The target was a bacterial DUF4911 domain-containing protein.

Target sequence: MICRYFKVAHRDMVYLKFILEAYEGMNVMSTVDNKVGIIRIAIMPGFVEDMDALLADLGQKVVMEPVEWSDEPLGF

Starting minibinder sequence: SNNLTMAELAARIYGARAEEFARSAKRTFIKDFSRDVLDRYDNGELSDAEYEREINEVFPETMKMIDDFVDSVVALAAAQ

Co-folded model of the target and the binder:
Amino acid sequence: MICRYFKVAHRDMVYLKFILEAYEGMNVMSTVDNKVGIIRIAIMPGFVEDMDALLADLGQKVVMEPVEWSDEPLGF
Amino acid sequence: SNNLTMAELAARIYGARAEEFARSAKRTFIKDFSRDVLDRYDNGELSDAEYEREINEVFPETMKMIDDFVDSVVALAAAQ
Repeated sequence: MICRYFKVAHRDMVYLKFILEAYEGMNVMSTVDNKVGIIRIAIMPGFVEDMDALLADLGQKVVMEPVEWSDEPLGF
Repeated sequence: SNNLTMAELAARIYGARAEEFARSAKRTFIKDFSRDVLDRYDNGELSDAEYEREINEVFPETMKMIDDFVDSVVALAAAQ
């Protein structure tokens, strides 16, 4: 399972949830940070190319900024 | 390789169920949007002006994007 993270406008989060749920067998969307507007899209095995094409098409309709995201705390 | 648009892919997935998908999805979106906006307003996350903008500007704009998508899915599924 591969995860991709995006920064999006909060106004688009409900729309993005709606769209991605239409493809529920291929992905799971989660809100990582509701205030900053970070979503995670977990892509099911075997669907990476299809999902990347879908995300590219979707990115032409809403702003989706790819980000590097980590839940790990800063190291000591 | 030729990639399908998101509407073309959904049309293949839903096929004959496309109209049922469209109606159910629109109902769910309206409910989810309304709940999200009301929760943020009740929690003090939206000013009165921001709440009005959500209802009068964001909702109609987003609903149009939803309508355009589901209408495309229904039309493409019917053409198969």

All structures and binding outcomes described here were predicted by computer, and none was measured.

## Step 1: L9F and Y14W

L9F and Y14W, both in the binder's first helix, ranked far worse than the starting design. F9 kept the leucine's contacts with target Y23 and M26 and also reached D50. W14 still lay against target A22 but lacked the tyrosine's hydrogen bond to its backbone. The missing bond or the added bulk could have been responsible.

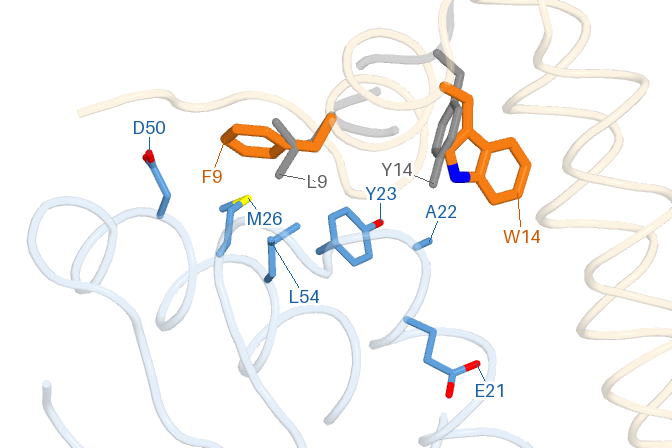
L9F and Y14W near target A22, Y23, M26 and D50, with old side chains gray, new ones orange and target residues blue. The close-ups each come from a single predicted structure, whose polar contacts are dashed; a bond that most other predictions lack is treated as absent in the text.

## Step 2: Y14V

Y14V on its own was expected to hurt. The short valine only grazed target A22 and had no hydroxyl to offer its backbone, suggesting that the tyrosine's reach and hydrogen bond were useful. The starting sequence remained the working design.

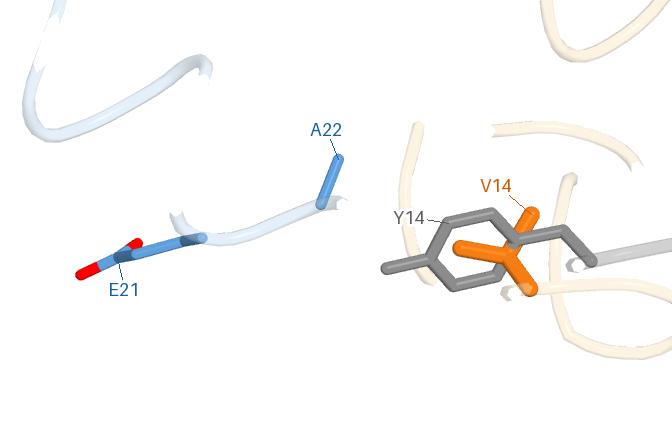
Y14V beside target E21 and A22.

## Step 3: F21I

F21I, in the second helix, ranked better and entered the working design. The phenylalanine had rested against target A22, which the isoleucine hardly reached. Elsewhere, binder M6 gained packing against target D57, and binder D36 lost touch with target V14. These shifts did not readily explain the gain.

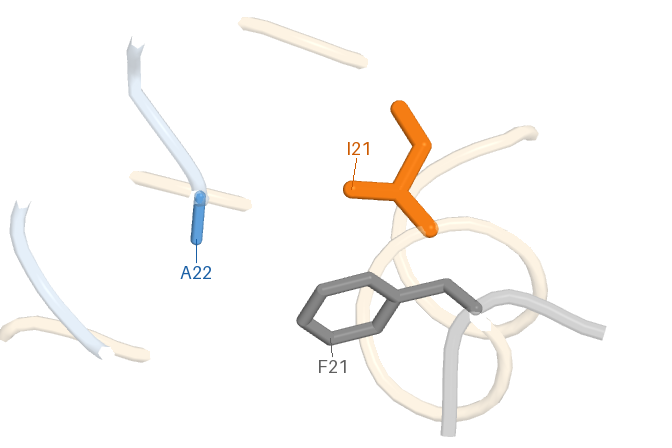
F21I beside target A22.

## Step 4: M6L and R12S

Together, M6L and R12S in the first helix were expected to hurt badly. Binder M6 had nestled among target I19, L54, D57, L58 and K61, while binder R12 formed a salt bridge with target D50. The variant could not be placed reliably. A branched leucine may have fitted less well than the flexible methionine, but the charge was removed at the same time.

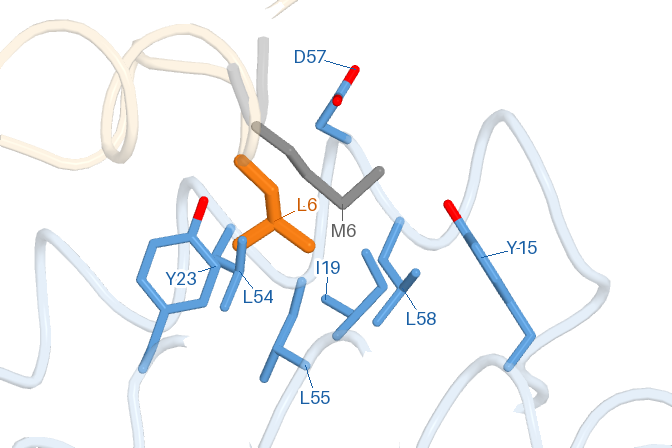
M6L overlaid on the earlier pose, among target I19, Y23, L54 and L58.

## Step 5: R12E and F29W

The pair R12E and F29W ranked far worse than the working design, and its binding position was uncertain. R12E put a negative charge where arginine had paired with the acidic target D50. F29W enlarged a second-helix ring that had lain against target V14 and F18. Repulsion and crowding were both plausible causes.

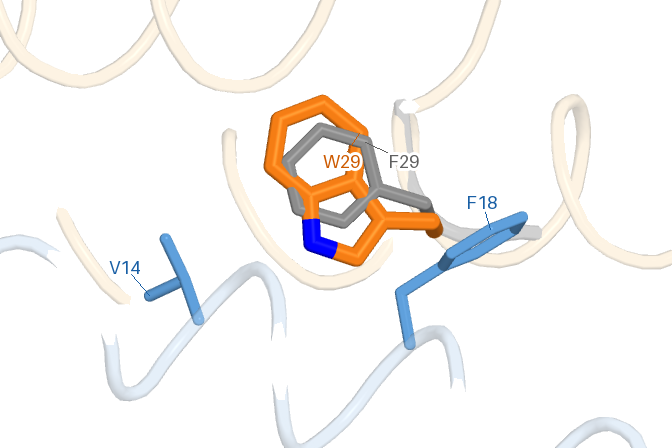
F29W overlaid on the earlier pose, beside target V14 and F18.

## Step 6: T62N

A single mutation in the third helix, T62N, ranked far worse. Threonine had sat against target V14 and Y15, whereas asparagine only brushed target R11 and Y15. The two side chains are similar in size, so the loss probably reflected shape and polarity: threonine offers this nonpolar surface a methyl group that asparagine lacks.

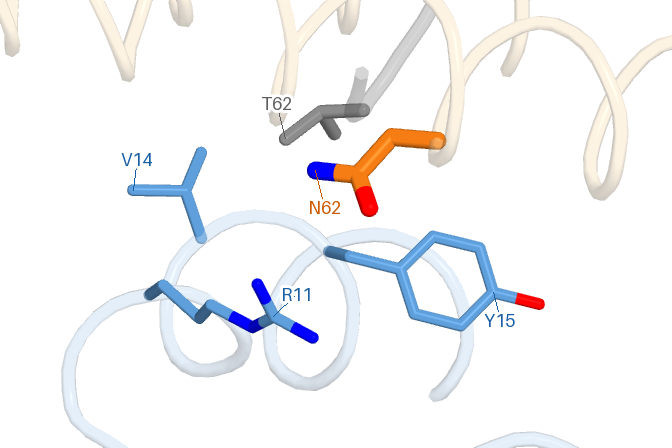
T62N near target R11, V14 and Y15.

## Step 7: F69I

F69I, also in the third helix, was expected to hurt greatly. The phenylalanine had covered target F18 and I19, and without it no dependable complex emerged. Since isoleucine is also hydrophobic, the site appeared to need the reach or flat face of the ring.

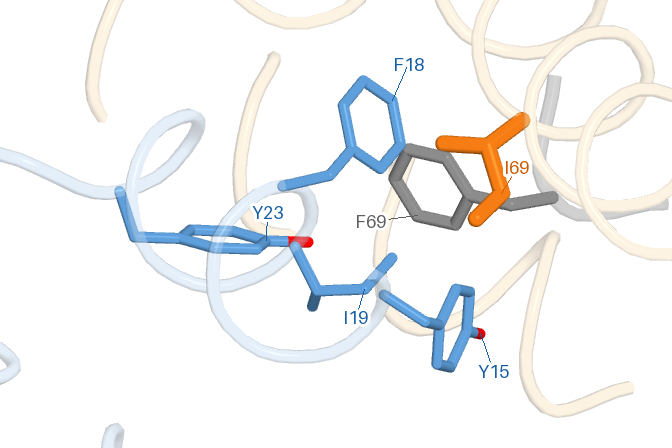
F69I near target Y15, F18, I19 and Y23.

## Step 8: L4I and R12M

With L4I and R12M, the binder ranked far worse. Its L4, in the opening loop, had only skimmed target A53 and D57, while its R12 had made a salt bridge to target D50 that neutral methionine could not reproduce. The variant's placement was unresolved, and neither mutation could be singled out.

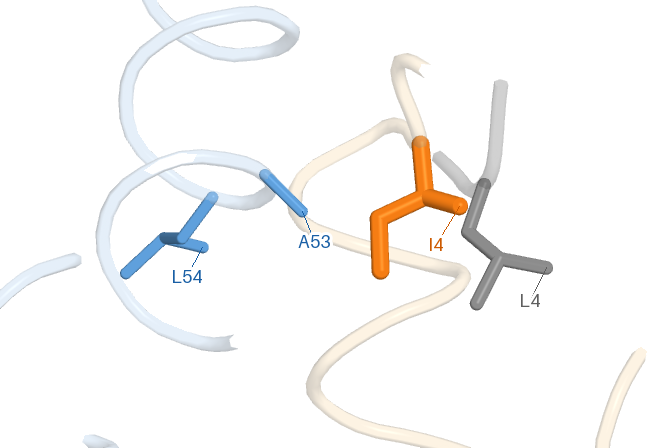
L4I overlaid on the earlier pose, near target A53 and L54.

## Step 9: I13F and Y14R

The neighboring first-helix mutations I13F and Y14R were expected to hurt severely. Binder I13 had leaned on target Y23 and M26, and binder Y14 had hydrogen-bonded to the backbone of target A22. A bulkier ring beside a flexible, charged arginine may have spoiled that fit, though there was no trustworthy structure to show it.

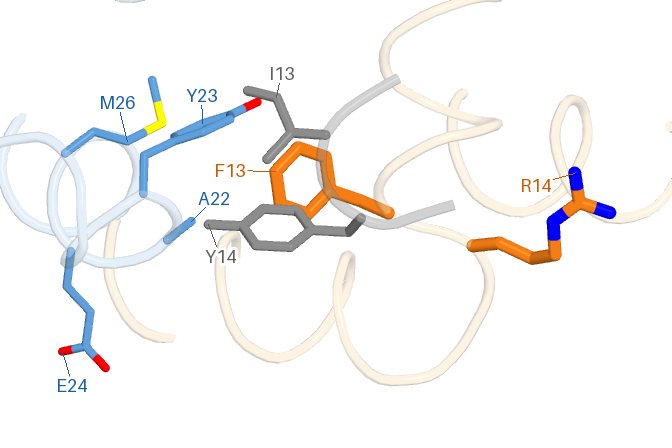
I13F and Y14R overlaid on the earlier pose, near target A22, Y23, E24 and M26.

## Step 10: E54Y and I66V

E54Y and I66V, both in the third helix, ranked better and joined F21I in the working design. Neither glutamate nor tyrosine at binder position 54 held a consistent contact with the target. Binder I66 had touched target Y15 and F18, and the smaller valine kept only F18, while binder I21 settled against target A22. Trimming a methyl group may have eased the packing, but the contacts did not establish which mutation helped.

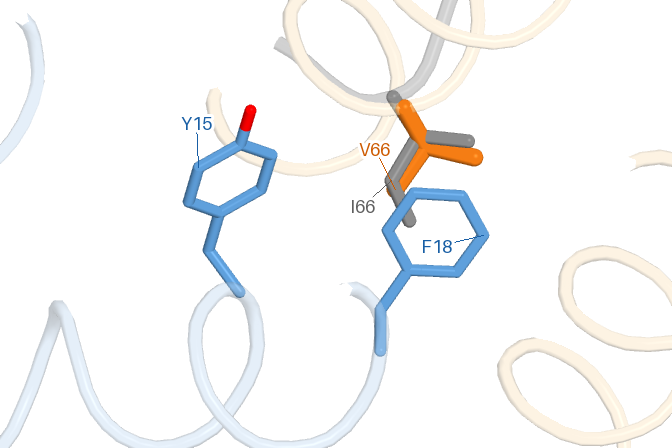
I66V beside target Y15 and F18.

## Step 11: A25R and F69L

Combining A25R with F69L ranked far worse. In the second helix, R25 kept the alanine's contacts with target F18 and A22, adding a hydrogen bond to the F18 backbone and a salt bridge to target E21. L69, however, merely grazed target I19, where phenylalanine had engaged F18, I19, A22 and Y23. Binder R12 also parted from target D50. Given step 7, losing the ring was a likely cost, although the arginine's own effect was unknown.

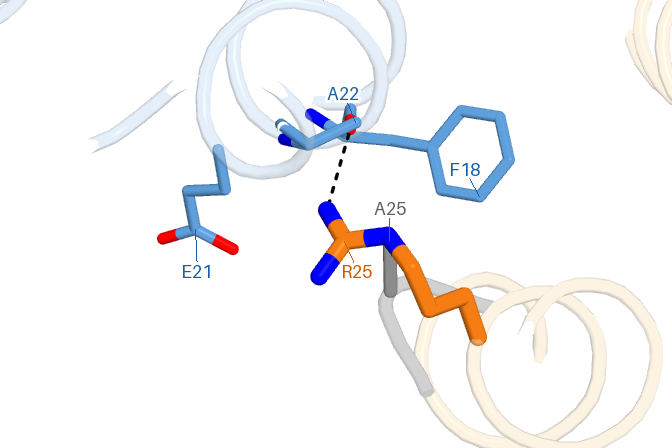
A25R near target F18, E21 and A22.

## Step 12: I21F and D36Y

I21F and D36Y, in the second helix, were expected to help, and both were carried forward. Binder D36 had lacked a stable partner, whereas Y36 lay against target M13 and V14 and hydrogen-bonded to the backbone of target H10. The restored F21 touched target A22, as isoleucine had. Binder D32 gained a salt bridge with target K17, while binder R12 lost its bridge to D50.

Tyrosine can cover nonpolar surface with its ring while its hydroxyl bonds to backbone, which offered a plausible explanation, but D36Y was not tested alone.

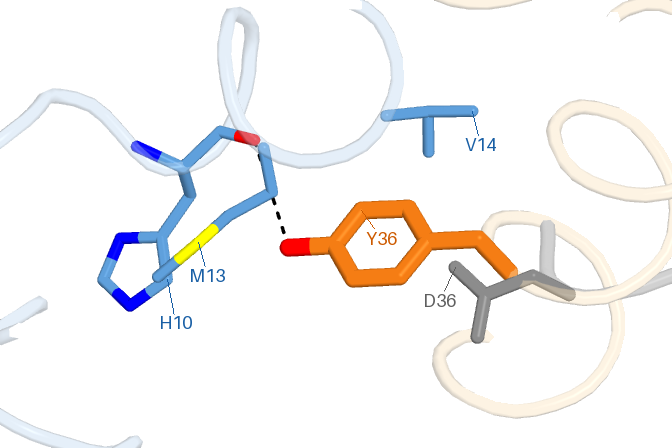
D36Y near target H10, M13 and V14, with the old binder overlaid on the new pose.

## Step 13: V58A and M65E

The third-helix pair V58A and M65E ranked far worse than the new working design and gave no reliable arrangement on the target. Binder V58 had rested against target R11, and binder M65 against target Y15. One mutation shortened a nonpolar side chain and the other brought a charge toward an aromatic ring, so either could have disrupted the packing.

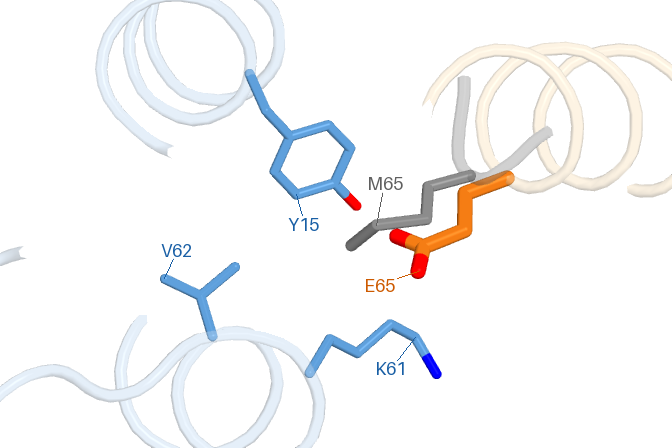
M65E overlaid on the earlier pose, near target Y15, K61 and V62.

## Step 14: F33Y and M65L

F33Y and M65L left the ranking essentially unchanged and were not kept. In the second helix, Y33 met target V14 as phenylalanine had, and L65 took over the methionine's contact with target Y15, although binder V66 slipped away from that ring. Both mutations preserved hydrophobic bulk, which probably explained the tolerance.

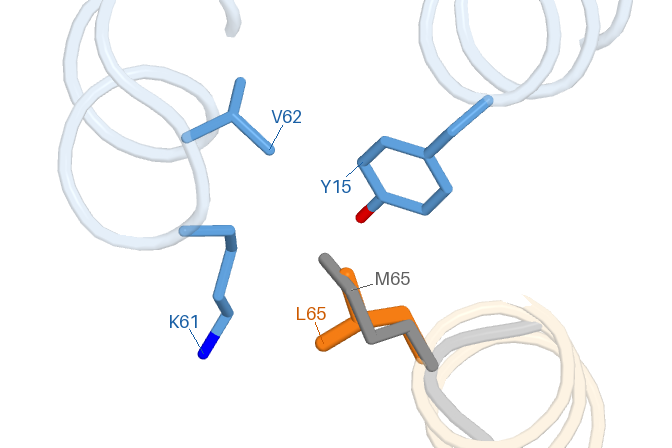
M65L near target Y15, K61 and V62.

## Step 15: A25V and V58E

A25V with V58E was expected to hurt substantially. Binder A25 had sat against target F18, where a side chain branching close to the backbone might crowd the ring. Glutamate at binder position 58 could in principle pair with target R11, but it replaced a nonpolar contact with that residue. The modelled complex was too uncertain to test either idea.

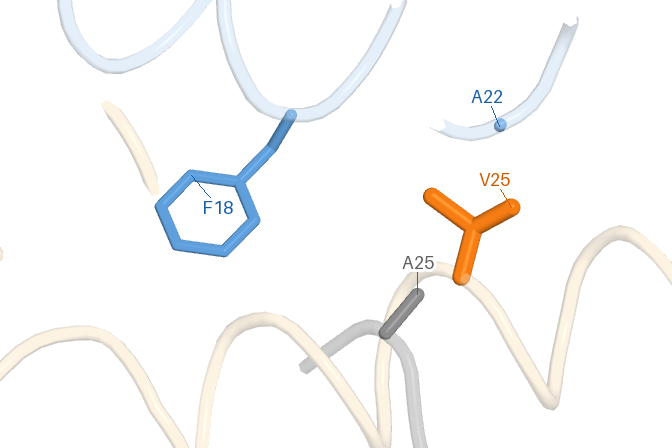
A25V beside target F18 and A22.

## Step 16: Y14R and V66I

The variant carrying Y14R and V66I ranked far worse and found no well-defined position on the target. Binder Y14 had supplied the hydrogen bond to target A22, and binder V66 had contacted target Y15 and F18. Earlier working designs had accommodated I66, whereas every variant lacking Y14 had fared poorly. Suspicion therefore fell more on Y14R, without clearing V66I.

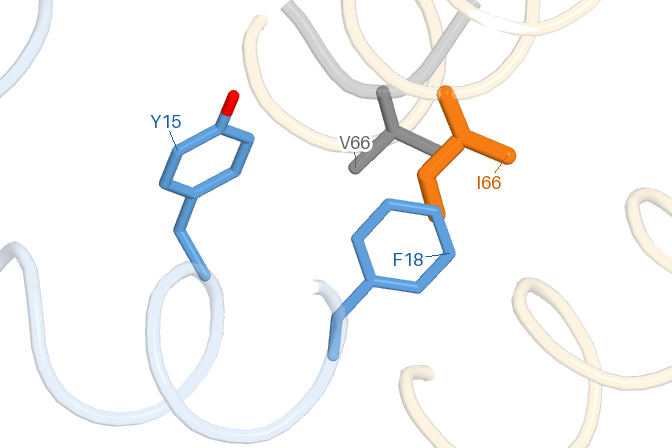
V66I overlaid on the earlier pose, beside target Y15 and F18.

## Step 17: S1G and V66K

S1G and V66K were together expected to hurt a great deal. Binder S1, at the tip of the opening loop, had made no lasting target contact, while binder V66 had been tucked against target Y15 and F18. Forcing a long, charged lysine against those rings seemed the likelier problem, although the variant's own contacts could not be determined.

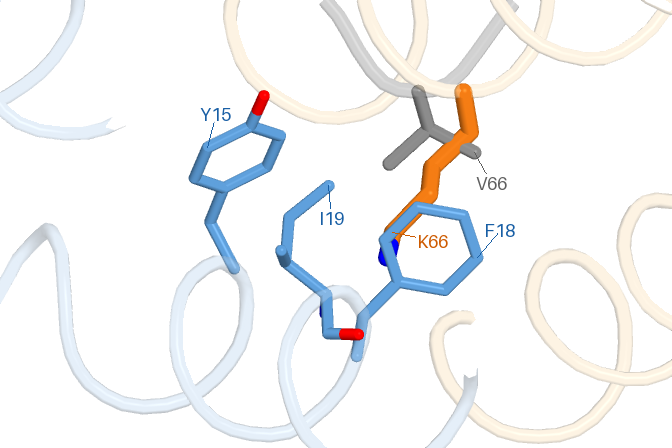
V66K overlaid on the earlier pose, near target Y15, F18 and I19.

## Step 18: L4S and D32V

Introducing L4S and D32V made the binder rank far worse. Serine gave up the leucine's faint contact with target A53. In the second helix, D32 had formed a salt bridge with target K17 despite lying near the like-charged target E21, and valine touched target V14 instead. Binder V70 also lost contact with target F18. The salt bridge may have been worth more than the new packing, but the loop mutation could also have contributed.

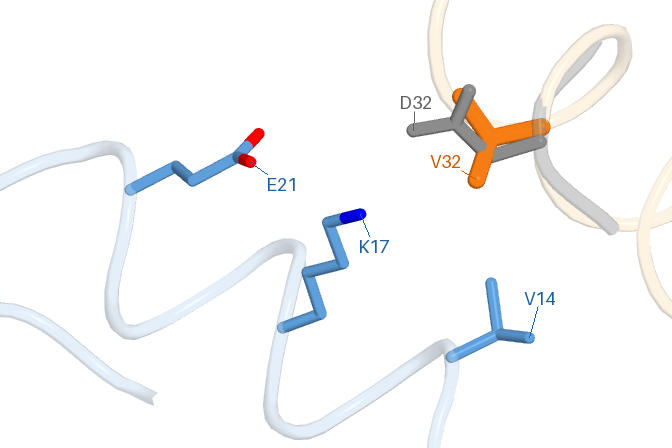
D32V near target V14, K17 and E21.

## The resulting design

The best design was that of step 12, which ranked far better than the start and had a confidently predicted interface. It carried D36Y, E54Y and I66V, with position 21 back at phenylalanine. In its modelled complex, binder Y54 rested against target R11.

Final sequence: SNNLTMAELAARIYGARAEEFARSAKRTFIKDFSRYVLDRYDNGELSDAEYERYINEVFPETMKMVDDFVDSVVALAAAQ

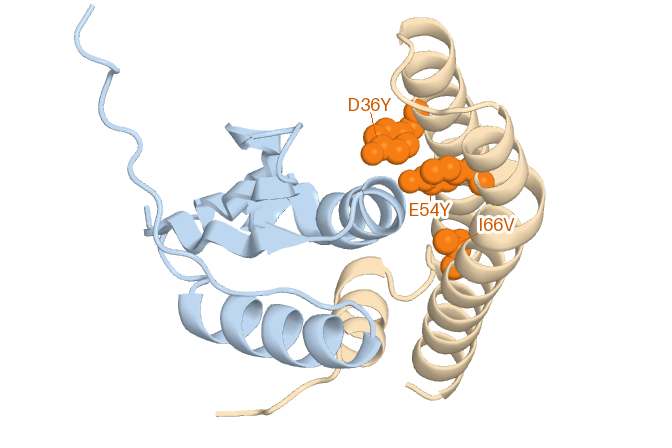
The whole final complex, with the target pale blue, the binder pale orange and the side chains that differ from the start as orange spheres.

## What the target wanted

The predictions favored a closely fitted, largely nonpolar face over target V14, Y15, F18, I19, A22 and Y23. Single mutations gave the clearest evidence, supporting the binder's aromatic F69 against target F18 and I19, its T62 against target Y15, and its Y14 bonded to the backbone of target A22.

Paired mutations suggested, less firmly, that the binder should keep flexible M6, aliphatic L9 and I13, small A25, aromatic F29, valines at 58 and 66, and methionine or leucine at 65. Around this core, the predictions favored binder Y36 reaching target H10, M13 and V14, and acidic D32 opposite target K17. Every variant replacing binder R12 ranked far worse, yet each carried another mutation, and the best design lacked the salt bridge to target D50.

The changes to avoid were removing the binder's F69 ring or Y14 hydrogen bond, enlarging side chains already fitted against target F18 and Y23, and bringing charged or more polar groups against target Y15.